# Mutating a minibinder against a Ruminococcus carbohydrate binding module

The target is a carbohydrate binding module 65 domain-containing protein from Ruminococcus.

Target sequence: MQGATEPVDPVDPVDPDKPEQDPYVSIFWGAKSCGSWGQAVSVMTSKNYGSFDVSYLSSNGYFYVEYSGAENELELILQSWSGGANWARVQPSETGRANDHYYAKFTYADCVKELGAGFDKLDQLHAAAKNGDITVYSICYCTPAR

Starting binder: MRYSRDALRVLREKERLVRRLARETGLLTDREVDAVLQNLREAAEALERGDEEGAALARMYFDPAYHRLKERGFTEEELREIFRGFIQ

Structure prediction before any mutation:
Amino acid sequence: MQGATEPVDPVDPVDPDKPEQDPYVSIFWGAKSCGSWGQAVSVMTSKNYGSFDVSYLSSNGYFYVEYSGAENELELILQSWSGGANWARVQPSETGRANDHYYAKFTYADCVKELGAGFDKLDQLHAAAKNGDITVYSICYCTPAR
Amino acid sequence: MRYSRDALRVLREKERLVRRLARETGLLTDREVDAVLQNLREAAEALERGDEEGAALARMYFDPAYHRLKERGFTEEELREIFRGFIQ
């Protein structure tokens, strides 16, 4: 089965270099790899037989993806069959290091801009490699605390 | 939605077609051919479920293959030939 997983307890929220981590809901946990032109993780929304519930995706949040490979290799691809773009490639707003891996953040604003619709139109999401090999370990949707 | 009862047979025809088109056009590397064919294989296997969930899952694999080929420069006619026959 493609790597959709049930939500689990958060990973350690404390990072010595950050005063506070954002609350999150897990979309994928594991280790899945792909090469060029591949999708390491593909999930469908709950409206479309998947486990990904879009109802919690608030406008001030972001996807947070932990992966290995090359830092700039990961993108998200969002697809809508019902009013948004059916091939929305989203680039990270930020990348960096976490847990001996890379992380990438994809803001709500960037996702909706590329999708051309709200997440109620989102049918599937891919964590995909641009040109080389990646391994994806987790995908979360994070909401900054107020 | 009608699902192909012969999706795996159709897949074998399309594997030959994709390899031929890749050779003739020069548009794909061997790795890219393999990636396209892996997506088509996943889609065909999903269609073998014979239900709406299988069809939705197949589309999840067809769409990346379709868009990657289109971005690389395959024509609409070539794309129709590659994807024709999987779903009736």

All structures and binding effects here were predicted from computer models of the interface, and none was measured.

## 1. A56R+M60F

Both positions lay on the binder's third helix, where Ala56 rested against target Tyr49 and Met60 against target Ser42, Met44 and Gln124. Introduced into the starting design, A56R+M60F produced a large predicted loss in binding and was dropped.

The variant could not be placed reliably on the target. A long arginine and a rigid phenyl ring may have crowded the interface, though either could have been responsible.

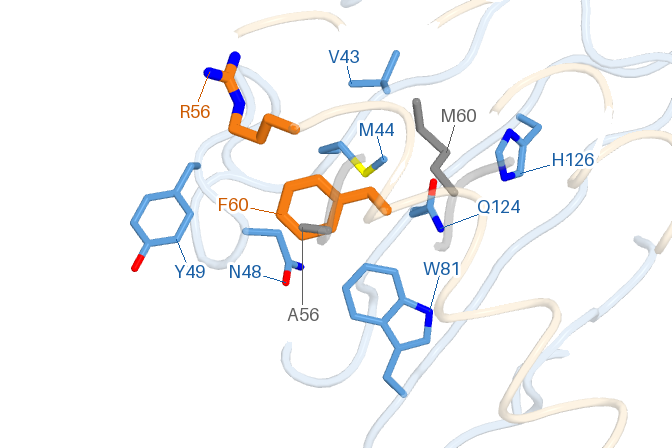
A56R+M60F near target Met44, Tyr49 and Gln124, with old side chains in gray, new ones in orange and target residues in blue. These views use one predicted model apiece and draw its polar contacts as dashes; the text counts only contacts that most of the models share.

## 2. M60I+Y61V

This variant replaced Met60, on the target's Ser42/Met44/Gln124 patch, and its neighbor Tyr61, which had no consistent target contact. In the model, M60I+Y61V was a setback for binding, so the starting design stayed.

Ile60 covered the same patch plus target Val43, and Val61 made no lasting contact. Binder Arg59 and Asp63 gained hydrogen bonds to target Gln124 and binder Pro64 reached target His126, while binder Ala35 left target Trp37. These mostly added contacts did not explain the loss. Two β-branched residues may have suited the helix poorly.

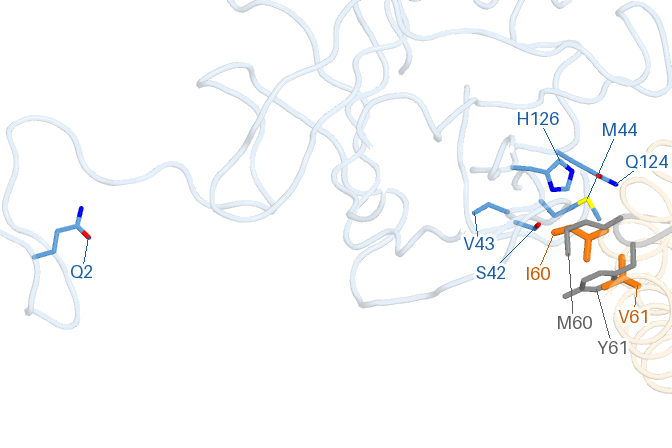
M60I+Y61V with target Ser42, Val43, Met44 and Gln124.

## 3. V36N+Y61F

Val36, on the binder's second helix, leaned on target Trp37, while Tyr61 had no stable partner on the target. The predicted effect of V36N+Y61F on binding was negative, and the pair was discarded.

Asn36 still met Trp37, Phe61 only grazed target Gln39, and binder Asp63 added packing against target Gln79. A polar amide may have been a poorer partner than valine for the indole ring, but its effect could not be separated from that of Y61F.

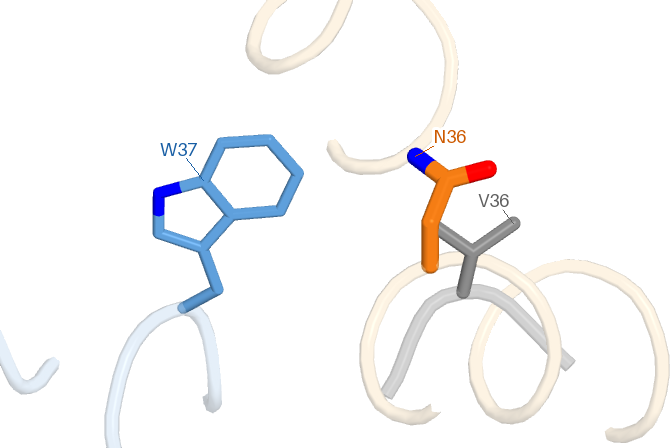
V36N beside target Trp37.

## 4. A35M+V36L

Binder Ala35 and Val36 both touched target Trp37. Added to the starting design, A35M+V36L produced a loss in predicted binding and was not kept.

Met35 stayed on the ring, but Leu36 no longer held a contact. Binder Glu52 gained a hydrogen bond to target Tyr49, and binder Asp63 packed against target Gln79. The larger side chains probably fitted less neatly around Trp37, hydrophobic though they were.

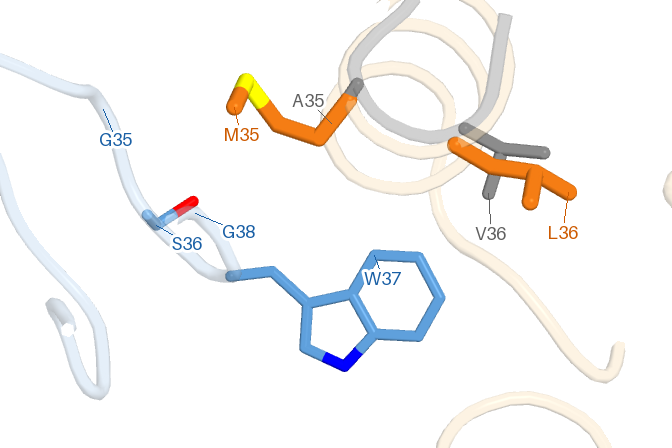
A35M+V36L at the target loop from Gly35 to Gly38.

## 5. E32D+M60E

Glu32, on the second helix, lay against target Trp37, and Met60 occupied the patch around target Met44. For this binder, E32D+M60E was a major predicted setback, and the starting design remained the best so far.

No dependable bound arrangement emerged. Burying a carboxylate beside a methionine would cost hydration, which made Glu60 a plausible culprit, although shortening residue 32 may also have mattered.

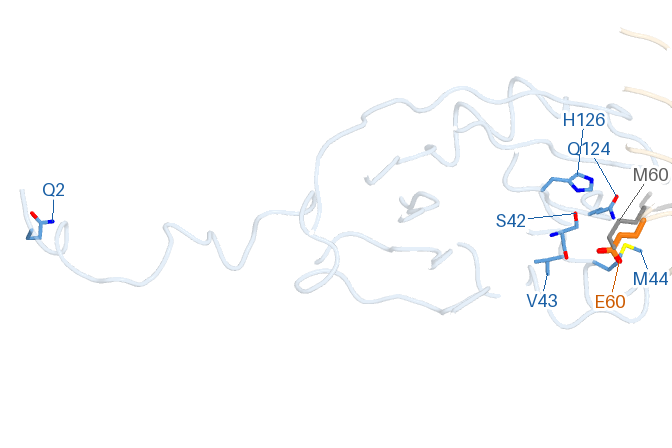
M60E among target Ser42, Met44, Gln124 and His126.

## 6. A35R

This single mutation replaced the binder's small methyl group next to target Trp37. The modelled effect of A35R on binding was negative, so Ala35 stayed.

Arg35 lay along target Gly35 and Trp37 and hydrogen-bonded to the backbone of target Ser36. That looked attractive, and the contacts alone did not account for the result. Together with the Met35 variant, it suggested that a long side chain was awkward beside this loop.

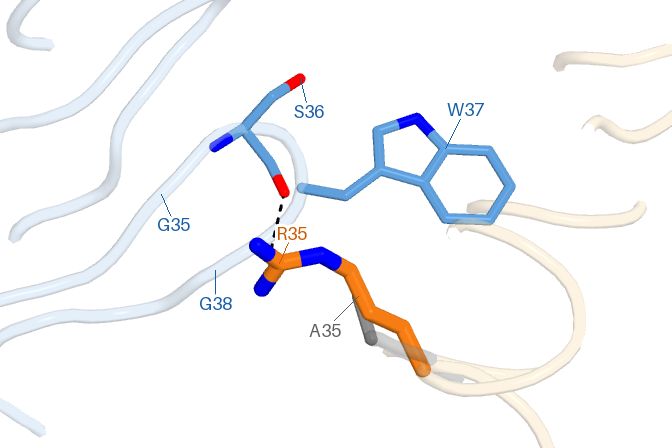
A35R with target Gly35, Ser36 and Trp37.

## 7. N39E+M60Q

Binder Asn39, on the second helix, only brushed target Gln39, while Met60 sat on target Ser42, Met44 and Gln124. In the starting design, N39E+M60Q produced a predicted loss in binding and was set aside.

Glu39 remained marginal. Gln60 kept Ser42 and Met44 but lost Gln124, and binder Glu71 lost its hydrogen bond to target Trp87. Glutamine is roughly methionine's length, so its polarity may have been the problem, though the new charge at 39 could have contributed.

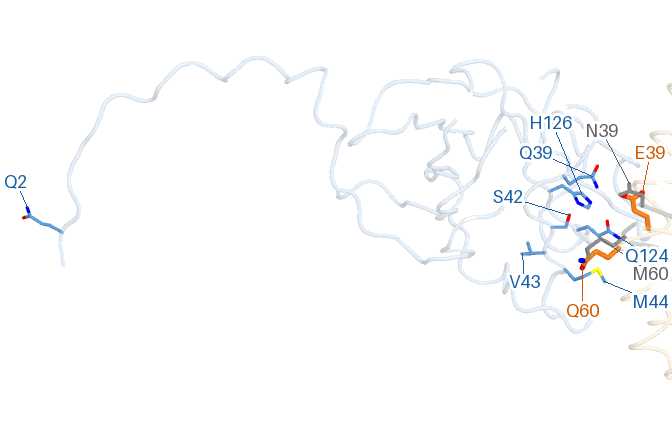
N39E+M60Q with target Gln39, Ser42, Met44 and Gln124.

## 8. E53G+P64W

On the third helix, binder Glu53 packed against target Tyr49, and binder Pro64 against target Gln39 and Trp87. E53G+P64W was computed to be a setback for binding, leaving the starting design in place.

Trp64 kept both of proline's partners, reached target Trp37 and hydrogen-bonded to Gln39. Gly53, however, nearly lost touch with Tyr49. Glycine also tends to destabilize helices, so the result could not be pinned on the tryptophan.

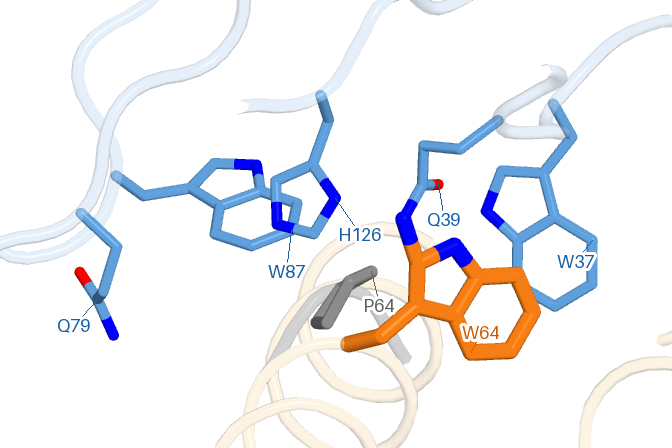
P64W among target Trp37, Gln39 and Trp87.

## 9. P64R

Here binder Pro64, nestled against target Gln39 and Trp87, was changed alone. The predicted effect of P64R on binding was positive, and this variant became the best design so far.

Arg64 hydrogen-bonded to target Ser36, Ser42 and the backbone of Gln39, and packed against Gln39 and His126. Binder Asp63 gained a hydrogen bond to target Gln124, while binder Arg68 lost its packing and Glu71 its hydrogen bond with target Trp87. Arginine's reach and hydrogen-bond donors probably suited this polar patch, and removing a proline may also have steadied the helix.

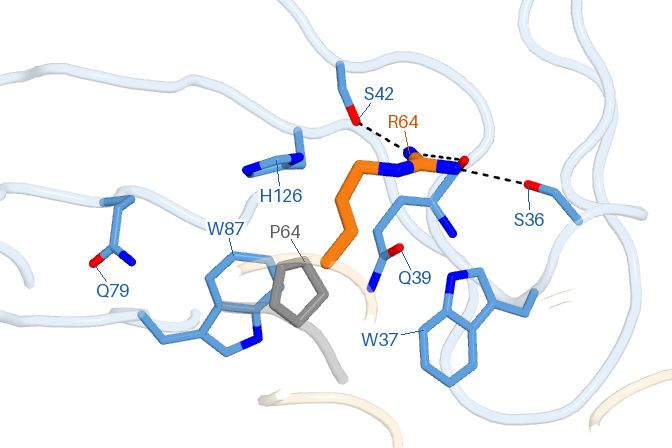
P64R with target Ser36, Gln39, Ser42 and His126.

## 10. R68Q+E71Y

Farther along the third helix, binder Arg68 packed on target Trp37 and hydrogen-bonded to its backbone, and binder Glu71 formed a salt bridge with target Arg89. Introduced into the best design so far, R68Q+E71Y produced a predicted gain in binding, and both mutations were carried forward.

Gln68 stayed against Trp37 and hydrogen-bonded to the backbone of target Ser36. Tyr71 gave up the salt bridge and packed against target Trp37 and Trp87, while binder Val36 lost contact with Trp37. Aromatic packing may have been worth more than an exposed ion pair, but this variant could not divide the credit.

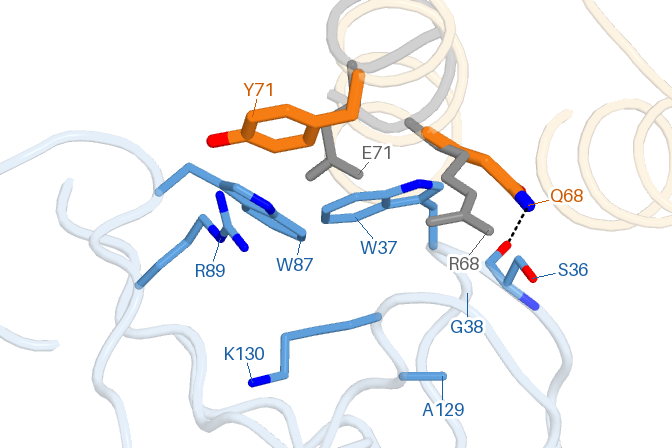
R68Q+E71Y with target Ser36, Trp37, Trp87 and Arg89.

## 11. M60F+R64N

Binder Met60 covered the patch around target Met44, and binder Arg64 engaged target Gln39, Ser42 and His126. In this background, M60F+R64N was a severe setback for predicted binding and was rejected.

The model found no convincing placement for the binder, as with the earlier Phe60 variant. The ring may have fitted badly, and asparagine was probably too short to replace arginine's hydrogen bonds. Either could have been enough.

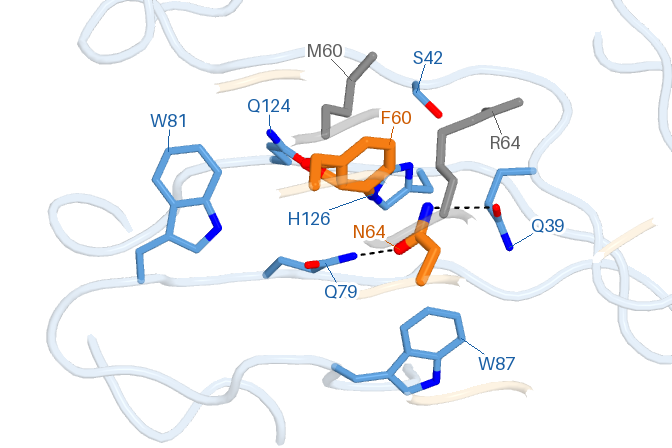
M60F+R64N with target Gln39, Ser42, Gln124 and His126.

## 12. E53K

This mutation reversed the charge of binder Glu53, which rested on target Tyr49. The computed effect of E53K on binding was about neutral, and Glu53 was retained.

Lys53 packed against the same tyrosine. The contact probably relied on the aliphatic stretch that both side chains share, with little regard for the charge at the tip.

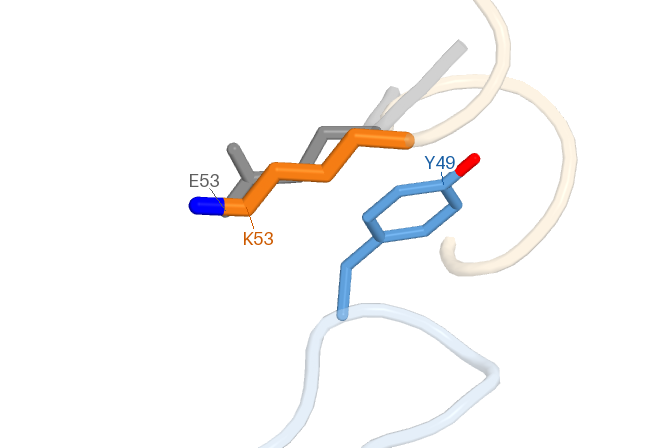
E53K beside target Tyr49.

## 13. R64T

Binder Arg64 hydrogen-bonded to target Ser42 and the Gln39 backbone, and lay against target His126. Placed alone in the best design so far, R64T produced a large predicted loss in binding, so the arginine stayed.

Thr64 instead hydrogen-bonded to target Gln79 and touched target Trp87. Binder Glu32, Asn39 and Met60 picked up contacts with target Trp37, Gln39 and His126, respectively. Meanwhile, binder Asp63 came off Trp87 and binder Gln68 lost its hydrogen bond to target Ser36. Threonine apparently lacked the reach for arginine's partners, and the rearranged contacts did not compensate.

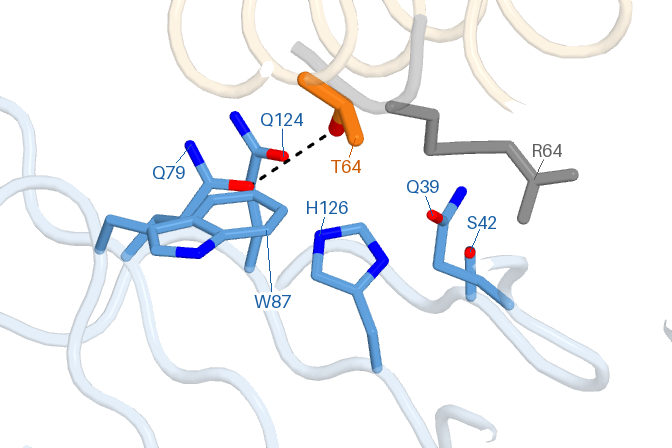
R64T with target Gln39, Ser42, Gln79 and Trp87.

## 14. A7P+T29S

Neither Ala7, in the binder's first helix, nor Thr29, in a binder loop, had a persistent target contact. A7P+T29S was a predicted improvement for binding, and the variant became the best design so far.

Pro7 and Ser29 made no steady contact either, so the interface offered no explanation. An indirect effect on the binder's shape was possible, but neither mutation was tested alone.

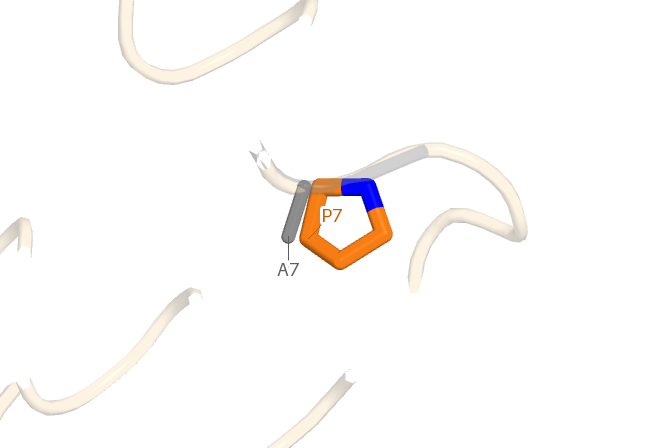
A7P, with no target residue close enough to be drawn.

## 15. Q68R

This mutation restored the original arginine in place of binder Gln68, which packed on target Trp37 and hydrogen-bonded to the target's Ser36 backbone. The predicted effect of Q68R on binding was strongly negative, and Gln68 was kept.

Arg68 made the same contacts, so they did not explain the drop. With Arg64 a helical turn away and Glu71 gone, another positive charge may have been unfavorable. The reversion showed that glutamine mattered in this background, without establishing what Tyr71 contributed.

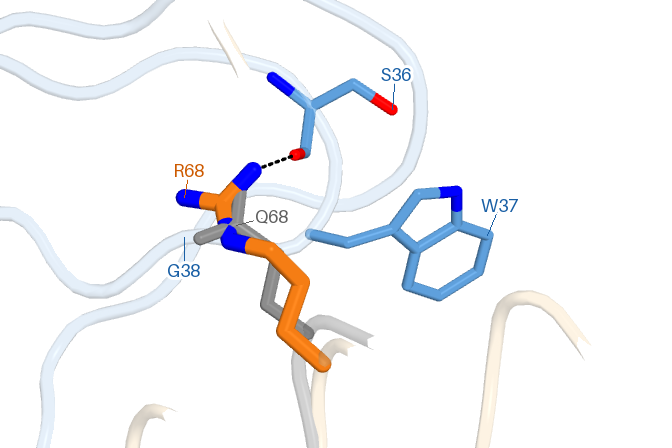
Q68R with target Ser36, Trp37 and Gly38.

## 16. R59A+R64A

Binder Arg59 lay against target Trp81, and binder Arg64 engaged target Gln39, Ser42 and His126. Introduced into the best design so far, R59A+R64A produced a large loss in predicted binding and was discarded.

The model could not settle on a bound arrangement. Alanine could supply neither the long contact with Trp81 nor the side-chain hydrogen bonds at 64. Since R64T alone had been so costly, the importance of Arg59 remained uncertain.

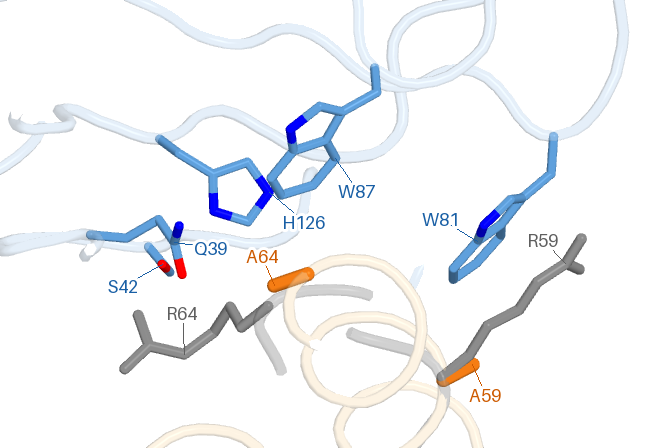
R59A+R64A with target Gln39, Ser42, Trp81 and His126.

## The final design and what the target wants

The best design overall was variant 14, carrying A7P+T29S+P64R+R68Q+E71Y. It was predicted to bind far better than the start, with a confidently modelled interface.

Final binder: MRYSRDPLRVLREKERLVRRLARETGLLSDREVDAVLQNLREAAEALERGDEEGAALARMYFDRAYHQLKYRGFTEEELREIFRGFIQ

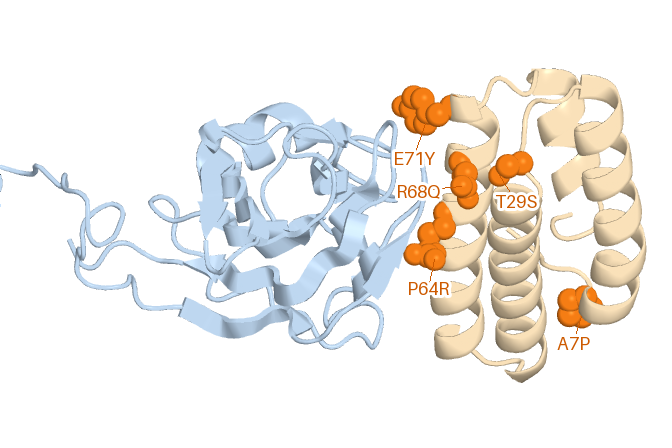
The final complex, with the target in pale blue, the binder in pale orange and side chains that differ from the start as orange spheres.

The predictions favored an interface carried by the binder's third helix. The clearest preferences were arginine at 64, a long donor reaching target Gln39 and Ser42, and neutral glutamine at 68 against the target's Ser36/Trp37 loop. Flexible, nonpolar methionine appeared to suit position 60, beside target Met44. Every variant replacing it did worse, though each carried a second mutation.

Around that core, the target's aromatic residues were covered by binder Tyr71 and Arg72 on Trp37, His67 on Trp87, Ala56 and Arg59 on Trp81, and Glu52 and Glu53 on Tyr49. Position 53 accepted either charge. Binder Asp63 hydrogen-bonded to target Gln79, Trp81 and Gln124, and binder Arg31 paired with target Asp133, but neither was mutated.

The predictions argued against short side chains at 64, arginine at 68 alongside Arg64 and Tyr71, and long side chains at 35. Less directly, they disfavored aromatic, β-branched or polar replacements at 60. Added contacts often came with weaker predicted binding, so they were a poor guide on their own.